Biochemist: The target is an XRE family transcriptional regulator from Actinomycetes, possibly just one domain of it.

Its sequence is: MRRVREQHGVDRRQLADRIGRHISSIQRWEYGHKTPLLGTIGEIADALGVDYTELITRTDKAGGVE

The starting antibody Fv is: VH: QVQLQQSGSEMARPGASVKLPCKASGDYKPFRSIHWVKQRHGHGPEWIGNIFTFSGNSNYAEKFKNKVTLTVDRSSRTVYMHLSRLTSEDSAVYYCTRMKGLYGFFYWGQGTSLTVSS VL: DILMTQTPLSLPVSLGDQASISCRSSQNLNGYSGNIDFEWYLQRPGQSPKLLIYKASNRASGVPDRFSGSGSGTDFTLKISRVEAEDLGIYYCFQTYQRPYTFGGGTKLEIK

Computed backbone of the complex, before any changes:
């Protein structure tokens, strides 16, 4: 999640705004303190303009989002 | 390329409700967020809100929260905008639109002209 | 809500002229990475809006190079180097920095 977000030049505030969440939720997901639900992963993917599978193919093997 | 198909014209009486479709077609996989824009004749556009077609969650401008409800039928790739308690102020063209990645609203429907009259 | 103020409201031109349209936002639109959630749209009579410029300065696919966008922060400009007949219509600026997303009031580019 963090790597893909940064590659597209989207800061945490922008992502939080686009998905209608508090910025602290973005921070907890990116630091590995909480795993977002699949529906939320889909919203993040839409907000970043990527396919949702780009967000789960590496995080599932390492746990947490990069 | 993605195409957004809307109905051309809708008529309604004051106090009624209407349901405006926006059907996505083309090479659109996965189905992405759909935004809605209102434009009254002679006025600039106004952003209404969006719906995430994957989760079904929606966001609304405060002005439209008590007027508009967005829903999605994933099987038909159709988003619906529901307008309630119609007044003449709801007479407008309503566009559905979608971003191309992070590069702005590139894909637009042709708009639905809603007329609310006695 | 972020207010988007366009000037002028109407811009009469002759074909071949250069045109310049300004938009000012009520707050800074710059993102952390230098990306700017600011866009320009053209709406021809009876048509849907058409994206011209995204991220303040990038031309959308299929937009001629006579269109250029510039600016950052709160002040943005659209320039057309040689106005052609298909460029006539109403131009809108738009921000997606913060919900609710808001358009400017429009600038009508029309023949003198």
């Amino acid at each position: 999640m963090r790597r893909v977000r940064e590659q597209h030049g989207v800061d945490r505030r922008q992502l939080a705004d686009r998905i209608g969440r508090h910025i602290s939720s973005i921070q907890r997901w990116e630091y590995g303190h909480k795993t977002p639900l699949l529906g939320t992963i889909g919203e993040i993917a839409d907000a970043l303009g990527v396919d949702y599978t780009e967000l789960i193919t590496r995080t599932d093997k390492a746990g947490g989002v990069e | 390329q993605v195409q957004l198909q809307q109905s051309g014209s809708e008529m309604a009486r004051p106090g009624a409700s209407v349901k405006l479709p926006c059907k996505a077609s083309g090479d659109y996989k996965p189905f992405r967020s759909i935004h809605w824009v209102k434009q009254r004749h002679g006025h600039g556009p106004e952003w209404i809100g969006n719906i995430f077609t994957f989760s079904g969650n929606s966001n609304y401008a405060e002005k439209f929260k008590n007027k508009v409800t967005l829903t999605v039928d994933r099987s038909s790739r159709t988003v619906y905008m529901h307008l309630s308690r119609l007044t003449s102020e709801d007479s407008a063209v309503y566009y559905c639109t979608r971003m191309k990645g992070l590069y702005g609203f590139f894909y637009w429907g042709q708009g639905t002209s809603l007329t609310v009259s006695s | 809500d972020i207010l988007m103020t366009q000037t002028p409201l109407s811009l009469p031109v002759s074909l071949g002229d250069q045109a310049s349209i300004s938009c000012r936002s009520s707050q800074n639109l710059n993102g952390y990475s230098g990306n700017i959630d600011f866009e320009w749209y053209l709406q021809r009579p009876g048509q849907s809006p058409k994206l011209l410029i995204y991220k303040a300065s990038n031309r959308a696919s299929g937009v001629p190079d006579r269109f250029s966008g510039s600016g950052s922060g709160t002040d943005f400009t659209l320039k057309i180097s040689r106005v052609e007949a298909e460029d006539l219509g109403i131009y809108y600026c738009f921000q997606t920095y913060q919900r609710p997303y808001t358009f400017g009031g429009g600038t009508k580019l029309e023949i003198k």

What is the site like?

Structural biologist: It is mostly helical, running from H8 to R21 and from L38 to Y52, with charged residues such as D17, R18 and E43 among nonpolar ones such as V10 and I19. Target residues have no prefix, while H: and L: mark the binder's heavy and light chains, each numbered sequentially. Every structure and binding effect here is computed, not measured.

Biochemist: What happens with H:R32V and H:N59T?

Structural biologist: H:R32 in CDR-H1 rests against G49, and H:N59 in CDR-H2 grazes G20. The mutant ranks level with the start, which remains the running best. Valine only brushes D46, threonine still grazes G20, and hydrogen bonds to D46 and E43 disappear elsewhere. Neither original side chain seems essential.

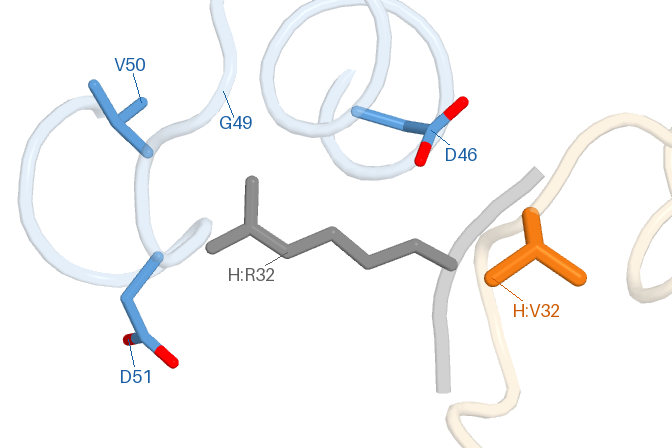
H:R32V near D46, G49, V50 and D51, with the old side chain gray, the new one orange and target residues blue. Here and below, any dashes link polar atoms that lie close in one sampled model; the text counts only contacts that most of the models share.

Biochemist: And H:F52N with L:N35L?

Structural biologist: H:F52 in CDR-H2 lies against I19, E43 and D46, while L:N35 in CDR-L1 hydrogen-bonds to the G9 backbone. The calculation disfavors this pair. Its modelled placement is too uncertain to read contacts from, so lost ring packing and a lost hydrogen bond are only possible causes.

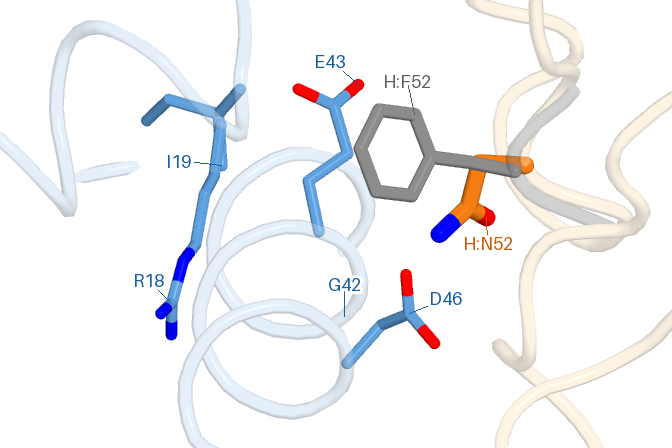
H:F52N with I19, E43 and D46.

Biochemist: What about H:N57R with L:G31S?

Structural biologist: H:N57 in CDR-H2 hydrogen-bonds to E43, and L:G31 in CDR-L1 skims D11. This mutant ranks better and becomes the running best. Arginine forms a salt bridge with E43, bonds to the I19 backbone and lies against R21 despite their like charges. Serine still only skims D11, so arginine's reach and charge are the likelier explanation, though neither swap is isolated.

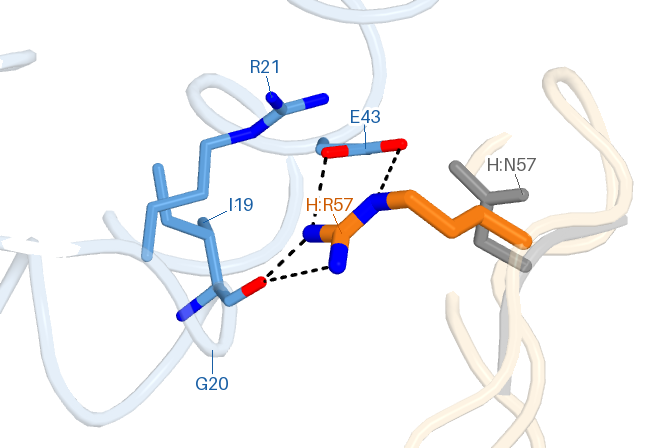
H:N57R with I19, G20, R21 and E43.

Biochemist: How do H:F31Q and L:Y97R fare?

Structural biologist: H:F31 in CDR-H1 lightly touches G42 and D46; L:Y97 in CDR-L3 leans on R13 and bonds to it through its own backbone. The ranking hardly moves, so neither is kept. Glutamine finds no lasting contact, while arginine pairs with D11 and bonds to Q14. Hydrogen bonds lost from L:Y32 and L:Y101 may offset those gains.

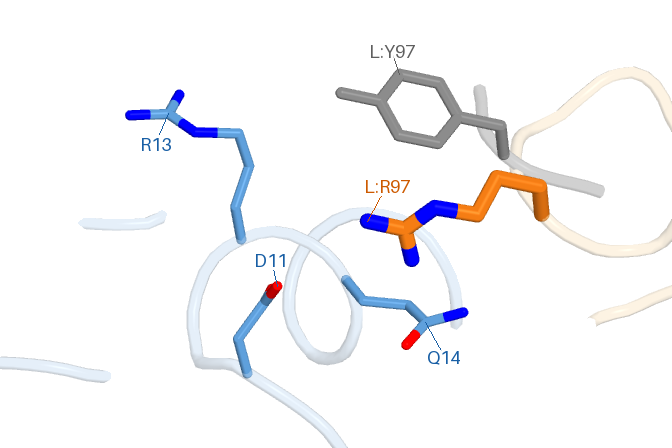
L:Y97R with D11, R13 and Q14.

Biochemist: What comes of H:F52I plus H:L102G?

Structural biologist: H:F52 covers I19, E43 and D46, and H:L102 in CDR-H3 meets L48. The mutant ranks far worse. Isoleucine retains only E43, and glycine scarcely reaches R18. Shrinking two hydrophobic side chains probably leaves the interface poorly filled, but their shares of the loss are unknown.

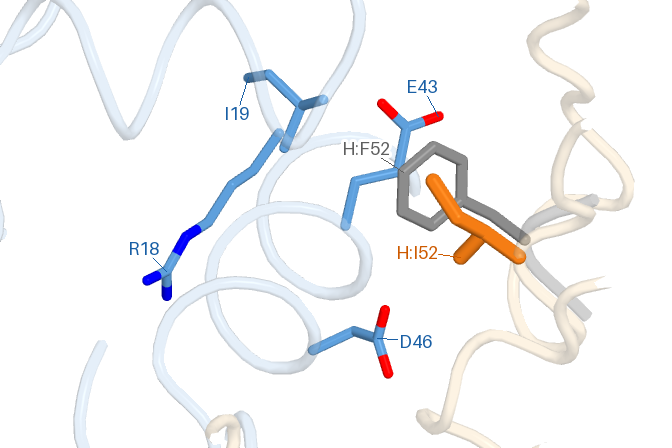
H:F52I with R18, I19, E43 and D46.

Biochemist: And L:Y97Q alone?

Structural biologist: The tyrosine lies along R13. Replacing it leaves the ranking about the same, and the running best stands. Glutamine preserves the backbone bond to R13 and adds a side-chain bond, suggesting that the ring is dispensable.

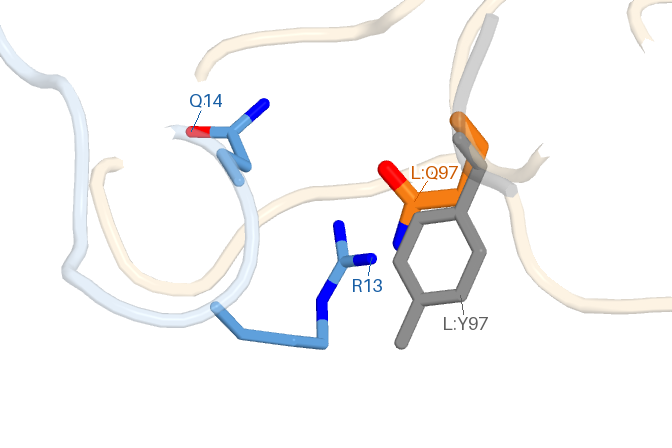
L:Y97Q with R13 and Q14.

Biochemist: What does L:Y101F do?

Structural biologist: L:Y101 in CDR-L3 hydrogen-bonds to D17. This swap is disfavored by the calculation. Phenylalanine only brushes D17 and R18, and L:R99 loses its backbone bond to D17 too. Since only a hydroxyl is removed, that group probably helps anchor the loop on the aspartate.

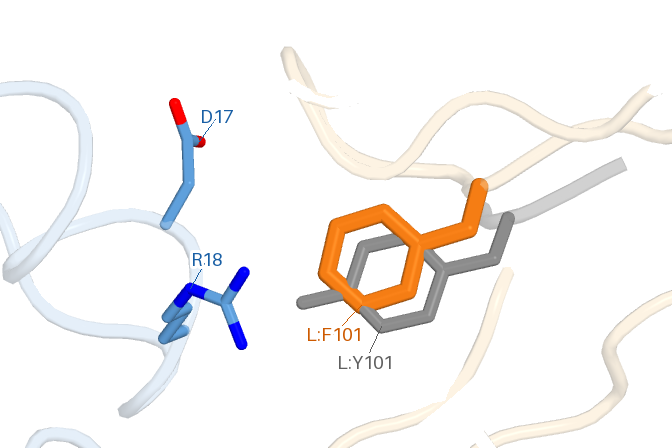
L:Y101F with D17 and R18.

Biochemist: How about H:F31Y with H:F54V?

Structural biologist: H:F31 grazes G42 and D46, while H:F54 in CDR-H2 sits on L38 and G39. The result is roughly a tie, and the pair is dropped. Tyrosine settles against V50, D51 and Y52, whereas valine hardly reaches G39. Packing gained in one place may balance packing lost in the other.

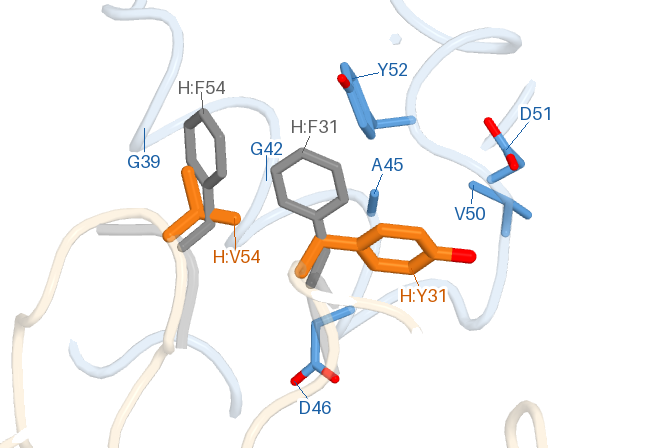
H:F31Y and H:F54V with G39, V50, D51 and Y52.

Biochemist: And H:R57A together with L:S33N?

Structural biologist: H:R57 engages I19, R21 and E43; L:S33 in CDR-L1 touches G9 and bonds to its backbone. This one ranks worse. Asparagine keeps the G9 bond, but alanine makes only faint contact with E43, and the salt bridge from L:D37 to R18 also goes. Losing both charge pairs plausibly explains the decline, though either swap could contribute.

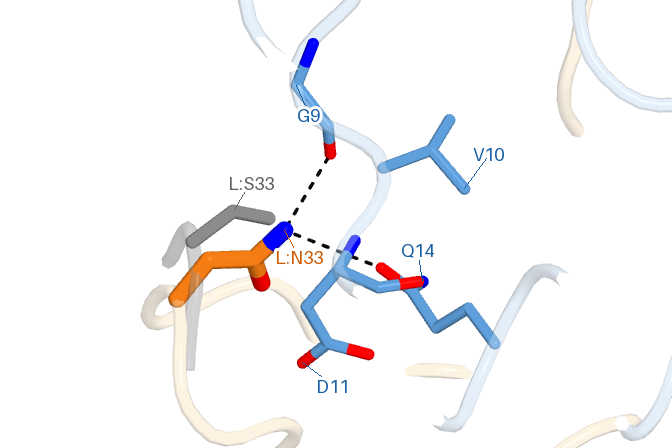
L:S33N with G9, V10, D11 and Q14.

Biochemist: What about H:S33Y?

Structural biologist: H:S33 in CDR-H1 bonds to D46 through its backbone. The calculation has no real preference, so serine stays. Tyrosine keeps that bond, adds one to E43 and covers I19, E43 and D46. Meanwhile H:F52 loses I19 and D46, so the new ring seems to take over surface that was already occupied.

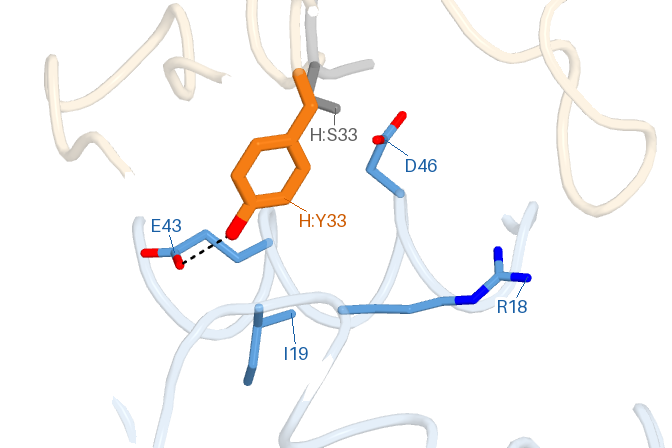
H:S33Y with R18, I19, E43 and D46.

Biochemist: Where do L:D37N and L:Y97S land?

Structural biologist: L:D37 in CDR-L1 bonds to Q14 and forms a salt bridge with R18, and L:Y97 contacts R13. They land about even with the running best and are not retained. Asparagine keeps Q14 but loses the bridge, and serine just grazes D17. New bonds from the H:L102 backbone to R18 and from H:Y103 to Q14 may compensate.

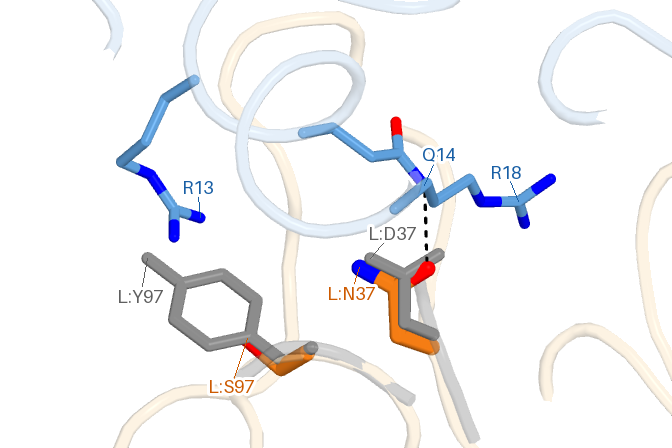
L:D37N and L:Y97S with R13, Q14 and R18.

Biochemist: Suppose H:F31Y comes with L:Y97L?

Structural biologist: H:F31 skims G42 and D46, and L:Y97 rests on R13. The rank is essentially unchanged, so the running best holds. The new tyrosine meets A45, D51 and Y52, and leucine's backbone bonds to Q14. Light-chain bonds to D11 and R18 vanish, perhaps cancelling the extra packing.

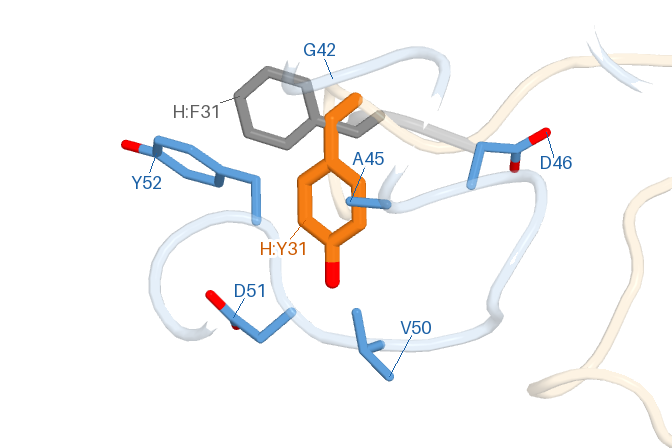
H:F31Y with A45, D51 and Y52.

Biochemist: What happens with H:L102F?

Structural biologist: In the running best, that leucine lies against L48. The calculation favors the swap, and it is carried forward. Phenylalanine spans V10, Q14, R18 and A47, and nearby H:M99 gains contact with R18. The broader ring probably fills this patch more fully, meeting both nonpolar residues and the hydrocarbon stems of polar ones.

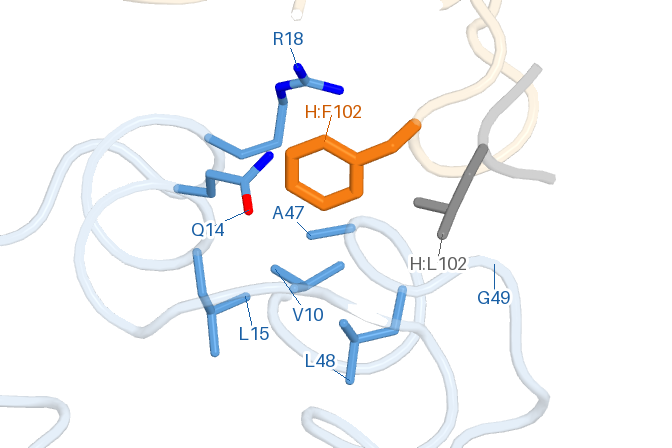
H:L102F with V10, Q14, R18, A47 and L48.

Biochemist: And H:R32Y with H:S55E?

Structural biologist: H:R32 now touches D46 and bonds to the V50 backbone. H:S55 in CDR-H2 sits against G39 and E43, bonding to the latter. The mutant ranks better, making it the running best. Tyrosine only brushes D46, and glutamate keeps the packing but puts a negative charge beside E43, so these contacts do not explain the gain. It may be indirect, as H:F31 now nestles against L38, G42 and Y52.

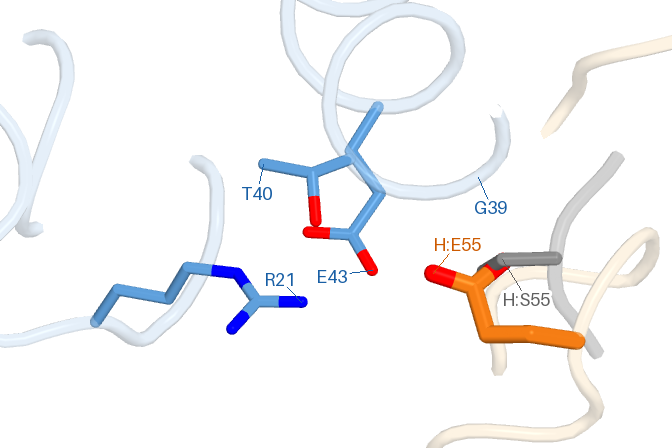
H:S55E with R21, G39, T40 and E43.

Biochemist: How do H:F31W and L:Y101K compare?

Structural biologist: H:F31 contacts L38, G42 and Y52, and L:Y101 bonds to D17. This pair is strongly disfavored by the calculation. Tryptophan meets G39, G42 and Y52, and lysine forms a salt bridge with D17. Other bridges appear, but H:S33 loses its D46 bond and H:E55 its packing. The bulkier ring may shift the heavy-chain loops, or flexible lysine may replace tyrosine poorly; the two cannot be separated.

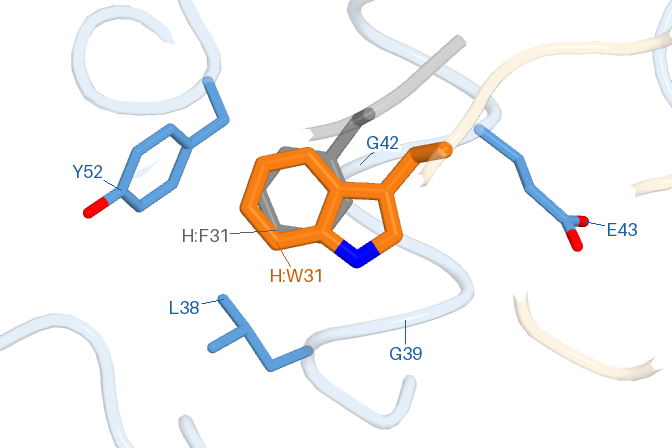
H:F31W with L38, G39, G42 and Y52.

Biochemist: Which design is best overall?

Structural biologist: The one carrying H:R32Y, H:S55E, H:N57R, H:L102F and L:G31S. It ranks far better than the start, and its interface is predicted with confidence.

Its sequence is: VH: QVQLQQSGSEMARPGASVKLPCKASGDYKPFYSIHWVKQRHGHGPEWIGNIFTFEGRSNYAEKFKNKVTLTVDRSSRTVYMHLSRLTSEDSAVYYCTRMKGFYGFFYWGQGTSLTVSS VL: DILMTQTPLSLPVSLGDQASISCRSSQNLNSYSGNIDFEWYLQRPGQSPKLLIYKASNRASGVPDRFSGSGSGTDFTLKISRVEAEDLGIYYCFQTYQRPYTFGGGTKLEIK

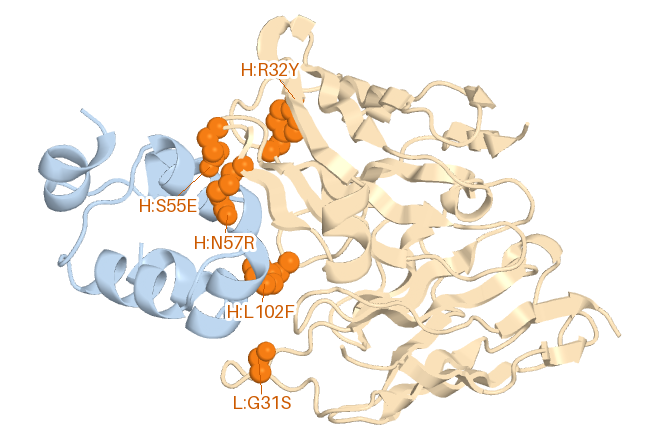
The whole final complex, with the target pale blue, the binder pale orange and side chains that differ from the start as orange spheres.

Biochemist: So what does this target want from a binder?

Structural biologist: Single swaps give the clearest evidence: the predictions favor phenylalanine at H:102, against V10, Q14, R18 and A47, and tyrosine at L:101, offering its hydroxyl to D17. Paired swaps suggest an aromatic ring at H:52 over I19 and E43, and arginine at H:57 to pair with E43. H:Y32 and H:E55 are favored together, for uncertain reasons. Around these, the modelled light chain hydrogen-bonds along G9 to R18.

L:97 tolerates varied side chains, and extra contacts from tyrosine at H:31 or H:33 bring no evident gain. The predictions argue against shrinking H:52 and H:102 together, removing the L:101 hydroxyl, and the pairs H:F52N with L:N35L, H:R57A with L:S33N, and H:F31W with L:Y101K. A new contact, even a salt bridge, has to be weighed against whatever it displaces.